# Reading a nanobody interface with SP_0947, substitution by substitution

The target is SP_0947, a small protein of the UPF0346 family. The site spans two helical stretches and the loop between them, mixing acidic side chains with leucines and phenylalanines. The binder is a 125-residue nanobody that meets it mainly through the CDR2 and CDR3 loops.

Target sequence: MRKSFYTWLMTERNPKSNSPKAILADLAFEESAFPKHTDDFDEVSRFLEEHASFSFNLGDFDSIWQEYLEH

Starting nanobody: EVQLLESGGGLVQPGGSLRLSCAASGRALSSFAMGWFRQAPGKGREFVATITRLGSGTYYGDSVKGRFTISRDNSKNTAYLQMNSLRAEDTAVYYCAASDNFIPRSNPGKNYDYWGQGTQVTVSS

Modelled complex:
């Protein structure tokens, strides 16, 4: 059974890394409203489009999502 | 590499309307957040509007809120700016722009990497 994106992303946190994945994990951790119970790309993407207080590369996000799908 | 080409500019009377188009080539428009900017003679470039890549977020400059509407049609690889209730102070060269980033709410006019050549809009009685 597949974990939610947030749950998976939290297992990928790495304080020693500057990778886009580690950066996104930290940003999601600090954002209390981040959707925590979904595996839906559009739901997470819409949240970021509507609520993001930060800038993040769209291509990097898509690559991270692909990694999630392959996990 | 994405190329952006604006069209739809022209001469219009105060109170009139125009619809600008921004056609993308080289890469799919669905990869970008899209924005419109304008520059009047002797002034700096002013943020006009932005739309997120999925279309769920739109942001407008204060001077155009309620009069202009940004939209996108990814199937036509085109973004649009509908300009209503035009005023003389809307006279400018209008540029479309594309961003590789999520657009922060606090500064939606930042981080646009690709720019069109501009189209002239003249509002004159």
């Amino acid at each position: 059974m597949r974990k939610s994106f947030y749950t998976w992303l939290m297992t990928e946190r790495n304080p020693k890394s500057n990778s886009p994945k580690a950066i996104l994990a930290d940003l999601a951790f600090e954002e209390s409203a981040f959707p925590k119970h979904t595996d839906d790309f559009d739901e997470v993407s819409r949240f970021l489009e509507e609520h993001a207080s930060f800038s993040f590369n769209l291509g990097d996000f898509d690559s991270i999502w692909q990694e999630y799908l392959e996990h | 590499e994405v190329q952006l080409l604006e069209s739809g500019g022209g001469l219009v009377q105060p109170g009139g309307s125009l619809r600008l188009s921004c056609a993308a080539s080289g890469r799919a428009l669905s990869s970008f957040a899209m924005g419109w900017f304008r520059q009047a003679p002797g002034k700096g470039r002013e943020f006009v509007a932005t739309i997120t890549r999925l279309g769920s977020g739109t942001y407008y400059g204060d001077s155009v809120k309620g009069r202009f509407t940004i939209s996108r049609d990814n199937s036509k690889n085109t973004a649009y700016l509908q300009m209503n209730s035009l005023r003389a102070e809307d006279t400018a060269v209008y540029y479309c722009a594309a961003s590789d980033n999520f657009i922060p709410r606090s500064n939606p006019g930042k981080n646009y990497d690709y720019w069109g050549q501009g189209t002239q809009v003249t509002v004159s009685s």

Nothing here is measured: the structures are predictions, and every outcome is inferred from them. Numbering runs sequentially along each chain, with no antibody scheme. Each mutant is compared with the parent sequence, meaning the best design up to that point.

## CDR2 and the aromatic residues of CDR3

The first mutant has glycine in place of the binder's Ser56, which hydrogen-bonds to target Glu49 and lies against Glu50. It scores below the parent sequence. Glycine only grazes target Arg46 and Glu49, so the missing hydroxyl is the likely cost. Serine stays.

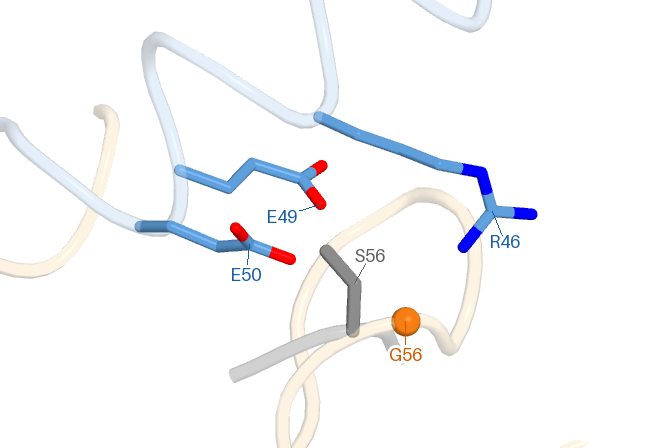
Glycine replacing binder Ser56 near target Arg46, Glu49 and Glu50, with the old side chain gray, the new one orange and target residues blue. Throughout, dashed lines are the polar contacts of just the one model drawn; only those that persist from model to model count as bonds in the text.

Next comes tryptophan in place of Asn101, a CDR3 residue resting on target Phe56. Predicted affinity is higher, and this becomes the parent sequence. The indole covers target Phe56 and Asn57, probably burying more surface than the small amide can. The backbone of binder Arg53 also gains a hydrogen bond to target Glu49.

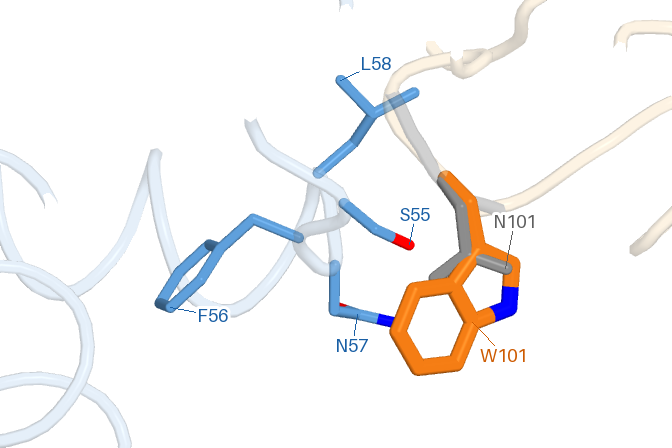
Tryptophan replacing binder Asn101 beside target Ser55, Phe56, Asn57 and Leu58.

One mutant pairs isoleucine in place of Ser31 with valine in place of Arg53. Ser31, in CDR1, just brushes target Leu58, while Arg53 lies along Leu58 and forms a salt bridge with target Asp62. The modelled interaction gets much weaker, and no reliable complex emerges. Valine cannot make that bridge, which makes it the likelier cause, though the pair is not separated.

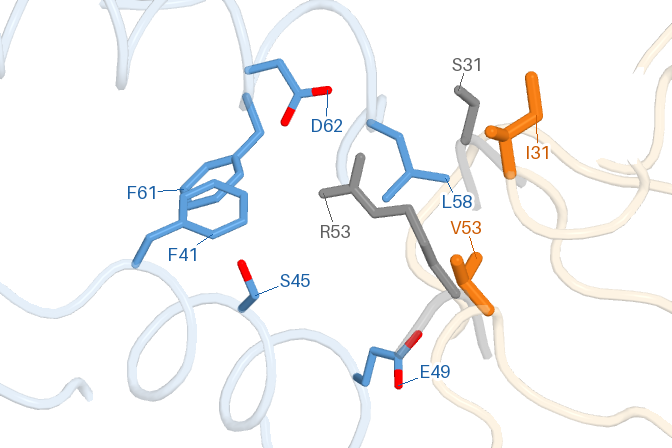
Valine replacing binder Arg53 and isoleucine replacing Ser31, with target Glu49, Leu58 and Asp62.

Now take phenylalanine in place of Leu54 and tryptophan in place of Phe102. Leu54 touches target Arg46 and Glu49, and Phe102 nestles among target Leu48, Glu49, Phe56, Leu58 and Phe61. The mutant scores far below the parent sequence. The tryptophan keeps those neighbours and adds target Phe54, while the new phenylalanine trades Arg46 for target Phe41. Binder Ser56 loses a hydrogen bond to Arg46. Either larger ring may strain the fit, but the contacts do not settle it.

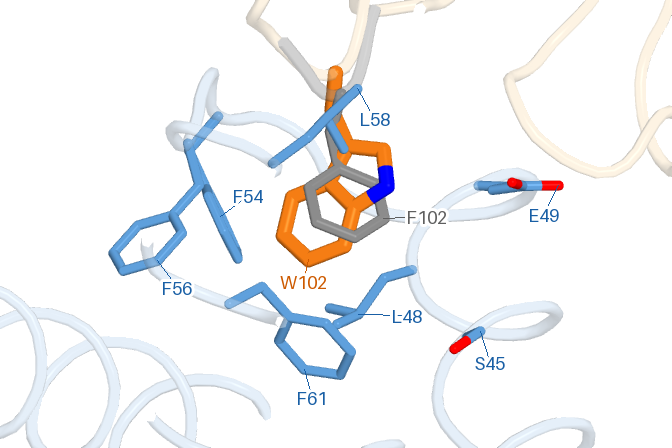
Tryptophan replacing binder Phe102 among target Leu48, Phe54, Phe56, Leu58 and Phe61.

Another combination is methionine in place of Leu54, again by target Arg46 and Glu49, with arginine in place of Gly57, which hardly reaches Glu49. The modelled interaction gets stronger, and both are carried forward. Methionine stretches along target Asp42, Ser45, Arg46 and Glu49, and arginine hydrogen-bonds to the backbone of target Glu50, as binder Tyr59 and Arg105 lose bonds to this stretch. A flexible chain and a positive charge both plausibly suit an acidic helix, so neither gets sole credit.

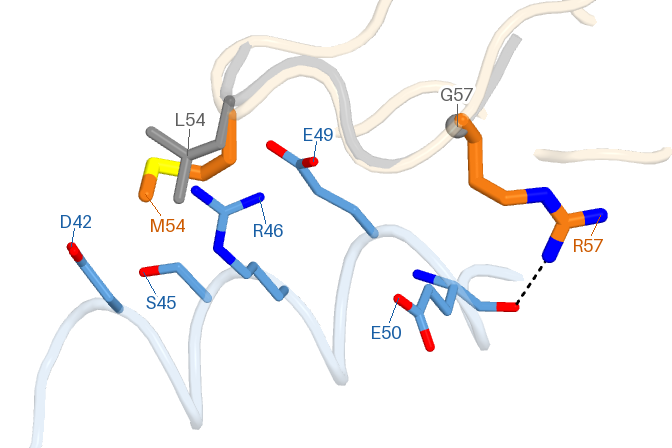
Methionine replacing binder Leu54 and arginine replacing Gly57, along target Asp42, Ser45, Arg46, Glu49 and Glu50.

## The face around target Glu49, Leu58 and Asp62

With serine in place of Arg53, the binder's link to target Leu58 and Asp62 changes on its own. Predicted affinity is far lower. Serine hydrogen-bonds to target Glu49 but reaches neither Leu58 nor Asp62, and binder Met54 and Ser56 lose their bonds to target Arg46. The long arginine seems to steady the whole loop.

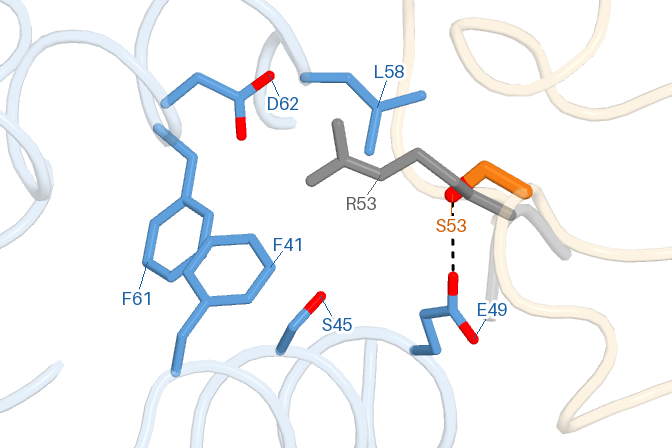
Serine replacing binder Arg53, with target Glu49, Leu58 and Asp62.

The next mutant has glutamate in place of Arg53, the partner of target Asp62, and alanine in place of Ser99, which skims target Leu58. It scores far below the parent sequence and has no trustworthy docking. An acid facing Asp62 should be repelled, although the alanine may contribute too.

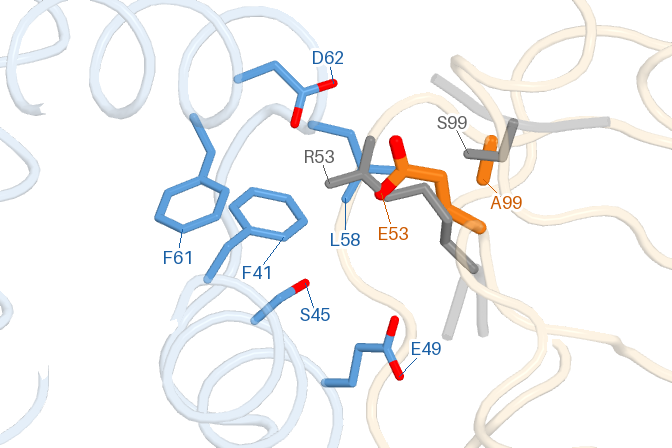
Glutamate replacing binder Arg53 and alanine replacing Ser99, with target Glu49, Leu58 and Asp62.

What about arginine in place of Ser56, which in this parent sequence hydrogen-bonds to target Arg46 and Glu49 and touches Glu50? The modelled interaction gets much weaker. The arginine forms a salt bridge with Glu50 but also sits close to the positive Arg46, and binder Met54 loses its hold on that residue. Repulsion and bulk probably outweigh the new bridge.

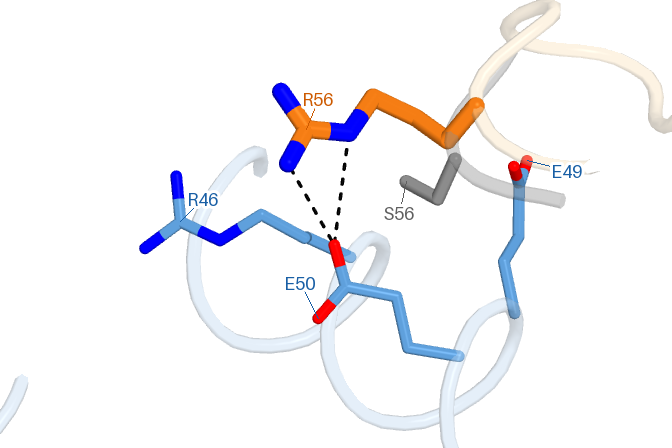
Arginine replacing binder Ser56 among target Arg46, Glu49 and Glu50.

Lysine in place of Arg53, by target Leu58 and Asp62, comes together with histidine in place of Trp101, which now covers target Ser55, Phe56 and Asn57. Predicted affinity is much lower, with no dependable binding geometry. Lysine keeps the charge but lacks the broad guanidinium group, and histidine offers less surface than tryptophan. Either could be responsible.

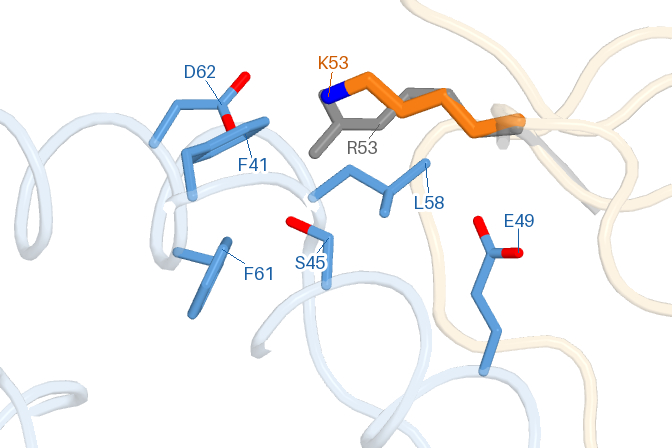
Lysine replacing binder Arg53, laid onto the earlier design's pose, with target Glu49, Leu58 and Asp62.

In CDR1, valine in place of Phe32 alters a residue at the very edge of target Leu58. The mutant scores about level with the parent sequence, which is kept. Valine makes the same glancing contact, suggesting that the ring adds little to the interface.

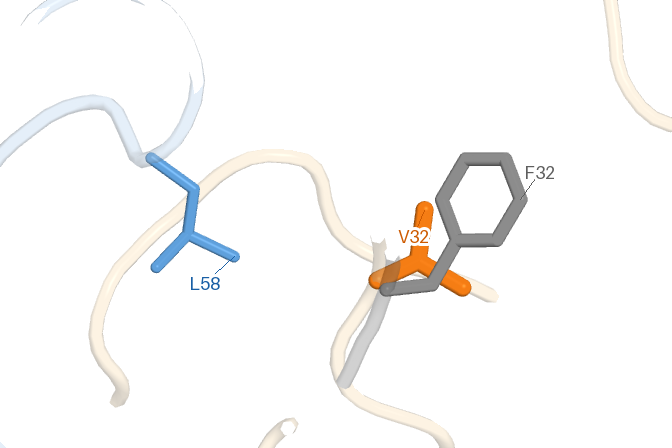
Valine replacing binder Phe32 near target Leu58.

## The target's connecting loop and its flanking helices

Histidine in place of Pro104 changes a CDR3 residue that only skirts target Ala52, Phe54 and Ser55. Predicted affinity is higher, so histidine joins the parent sequence. It lies against target Ser53 and Phe54 and hydrogen-bonds to the Ser53 backbone, while binder Phe102 also reaches that phenylalanine. Binder Arg57 and Asn111 lose hydrogen bonds, but a ring that can both pack and bond apparently more than compensates.

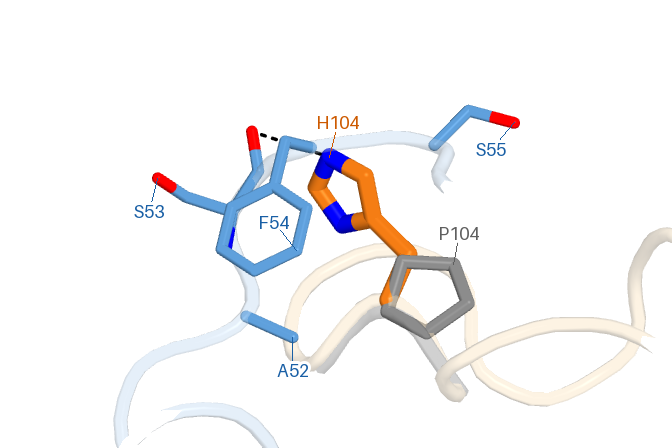
Histidine replacing binder Pro104 beside target Ala52, Ser53, Phe54 and Ser55.

Back in CDR2, glycine in place of Thr52 accompanies arginine in place of Ser56. Both old residues hydrogen-bond to target Glu49, and the serine also bonds to Arg46. This mutant scores far below the parent sequence. Glycine nearly loses touch with Glu49, and arginine again bridges to target Glu50 while crowding Arg46. Since that arginine is costly alone, the glycine's share is unknown.

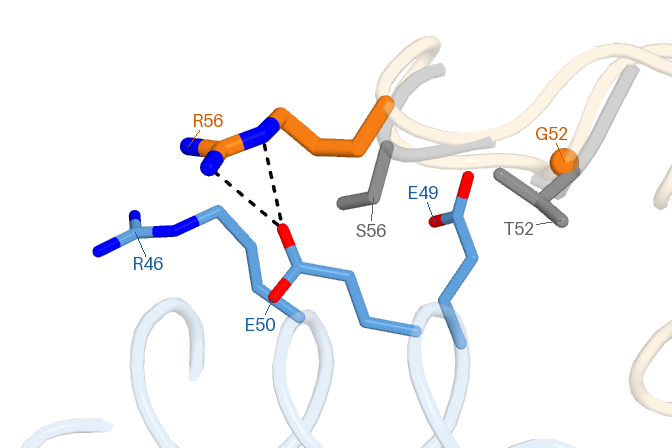
Arginine replacing binder Ser56 and glycine replacing Thr52, by target Arg46, Glu49 and Glu50.

Two acids follow: glutamate in place of Ser56, between target Arg46, Glu49 and Glu50, and aspartate in place of His104, against target Ser53 and Phe54. The modelled interaction gets far weaker. Glutamate touches Arg46 but makes none of serine's hydrogen bonds, and aspartate scarcely meets the loop. Added negative charge probably suits this acidic surface poorly, though the substitutions cannot be weighed separately.

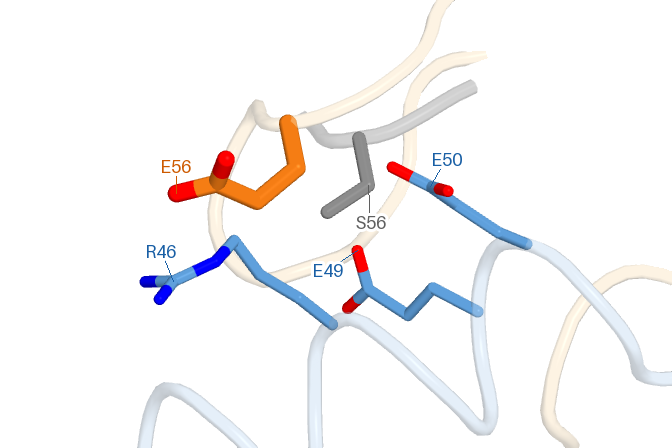
Glutamate replacing binder Ser56 among target Arg46, Glu49 and Glu50.

Isoleucine in place of Arg53 puts a purely hydrophobic side chain where arginine spans target Leu58 and Asp62. Predicted affinity is far lower, and the nanobody finds no convincing placement. Together with the serine result, this suggests that neither a small polar group nor a greasy one can stand in for arginine's reach and charge.

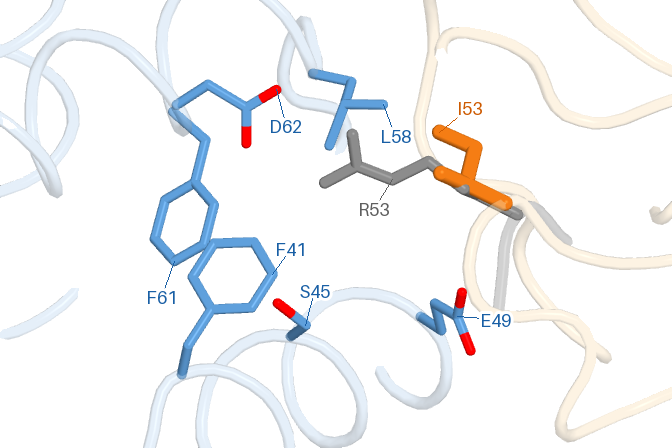
Isoleucine replacing binder Arg53, with target Glu49, Leu58 and Asp62.

Then come glycine in place of Ser99 and leucine in place of Asn111, CDR3 residues in faint contact with target Leu58 and Ser55 respectively. The mutant scores far below the parent sequence and yields no credible complex. Such light contacts do not explain this; one or both residues may help shape CDR3.

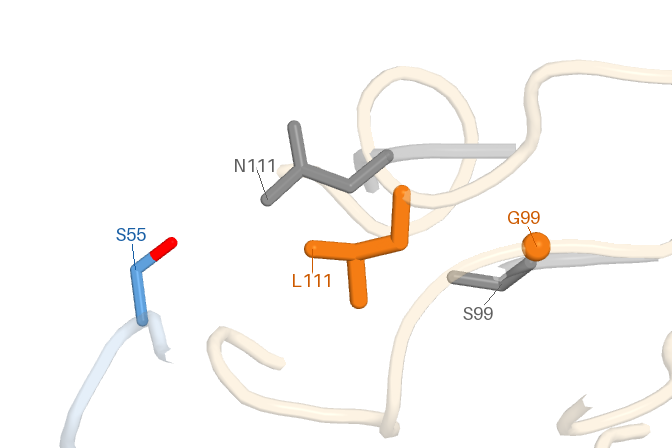
Leucine replacing binder Asn111 and glycine replacing Ser99, laid onto the earlier design's pose, with target Ser55.

Valine in place of Phe32, on the fringe of target Leu58, returns with leucine in place of Arg105, which touches target Ala52 and bonds to it backbone to backbone. Predicted affinity is essentially unchanged, and neither is adopted. Leucine keeps the backbone bond and adds contact with target His51, while valine stays peripheral. The charge at binder position 105 looks dispensable.

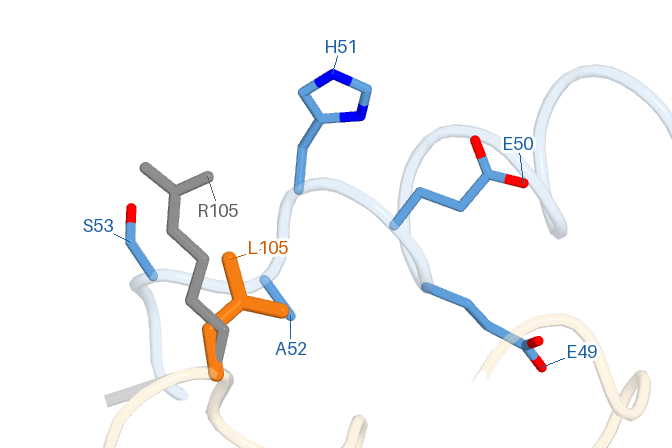
Leucine replacing binder Arg105 near target Glu50, His51, Ala52 and Ser53.

Another mutant has isoleucine in place of Thr52, a hydrogen-bond partner of target Glu49, and threonine in place of Gly55, which grazes the same glutamate. The modelled interaction gets much weaker. Isoleucine touches Glu49 without bonding, the new threonine meets target Arg46, and binder Met54 shifts from target Asp42 toward Phe41. The lost hydroxyl, a crowded turn or both could account for it.

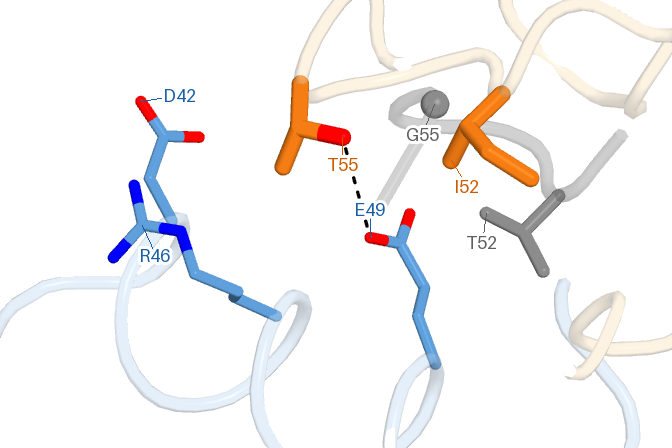
Isoleucine replacing binder Thr52 and threonine replacing Gly55, by target Asp42, Arg46 and Glu49.

Asparagine in place of Asp100 is combined with glutamine in place of Arg105. The old residues bond through their backbones to target Leu58 and Ala52 respectively. This mutant scores above the parent sequence and replaces it. Asparagine keeps the Leu58 bond and adds a backbone bond to target Asn57, while glutamine makes no lasting contact. Binder His104 moves to bond with the backbone of target Leu48 and His51, and binder Arg57 forms a salt bridge with target Glu50. Removing an acid may help, as may the rearrangement, but neither substitution is isolated.

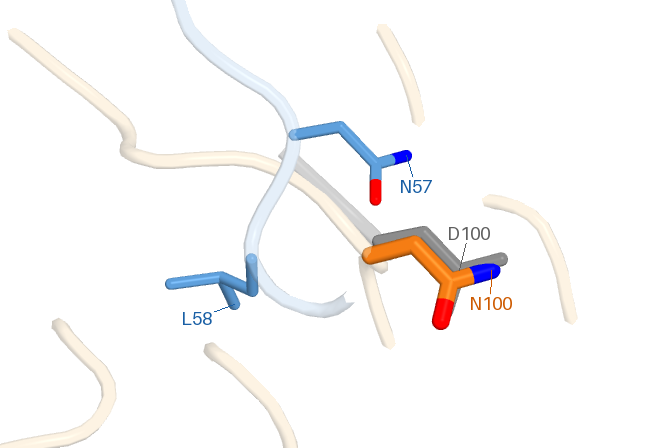
Asparagine replacing binder Asp100 beside target Asn57 and Leu58.

Proline in place of His104 restores the starting residue where histidine now bonds to target Leu48 and His51 and touches Glu49, Ala52 and Phe54. Predicted affinity is lower, so histidine stays. Proline retains only the contact with target Phe54, and binder Arg57 loses its salt bridge. Proline's inability to donate a hydrogen bond is a likely reason.

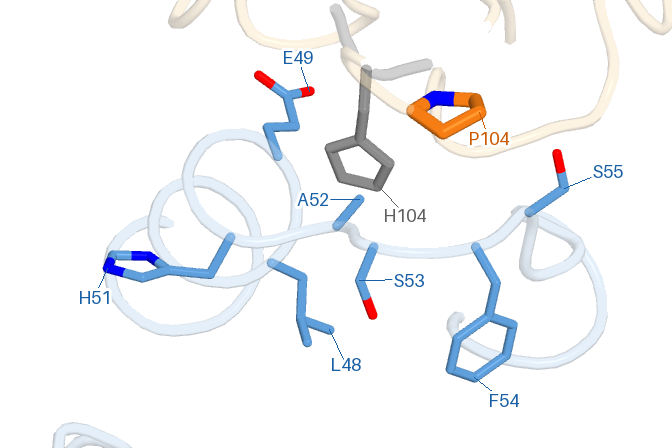
Proline replacing binder His104 among target Leu48, Glu49, His51, Ala52 and Phe54.

## The interface as a whole

The best design carries Met54, Arg57, Asn100, Trp101, His104 and Gln105. It scores far above the starting nanobody, and its interface is predicted with confidence.

Final sequence: EVQLLESGGGLVQPGGSLRLSCAASGRALSSFAMGWFRQAPGKGREFVATITRMGSRTYYGDSVKGRFTISRDNSKNTAYLQMNSLRAEDTAVYYCAASNWFIHQSNPGKNYDYWGQGTQVTVSS

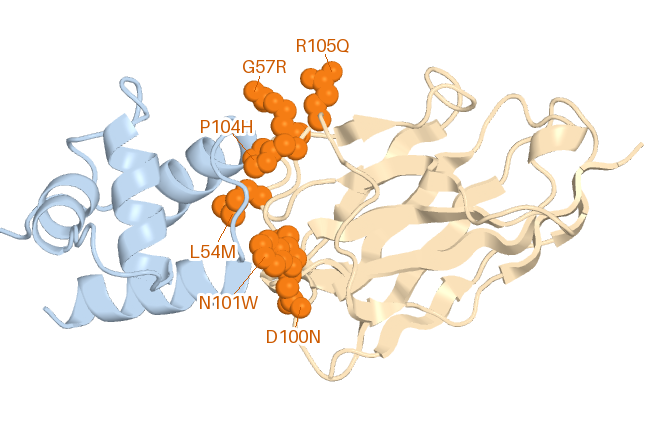
The whole final complex, with the target pale blue, the binder pale orange and side chains that differ from the start as orange spheres.

The predictions favor a CDR2 built around target Glu49, with small hydroxyl side chains at binder positions 52 and 56 to hydrogen-bond to it. They favor arginine at binder position 53, lying along target Leu58 and pairing with Asp62; every mutant lacking it scores far lower. Binder Met54 along the helix and Arg57 by target Glu50 are favored as a pair.

In CDR3, the models favor Phe102 in the pocket of target Leu48, Phe56, Leu58 and Phe61, a broad aromatic at binder position 101 over target Phe56 and Asn57, and histidine at 104 to bond with the target's backbone. Binder Asn100 and Gln105 help as a pair, while positions 32 and 105 appear tolerant.

The clearest things to avoid are replacing binder Arg53, removing the hydroxyl of Ser56, or putting arginine there beside target Arg46. On the weaker evidence of paired substitutions, the predictions also disfavor added acids, bigger rings at binder positions 54 and 102, a side chain at Gly55, and changes to Ser99 or Asn111.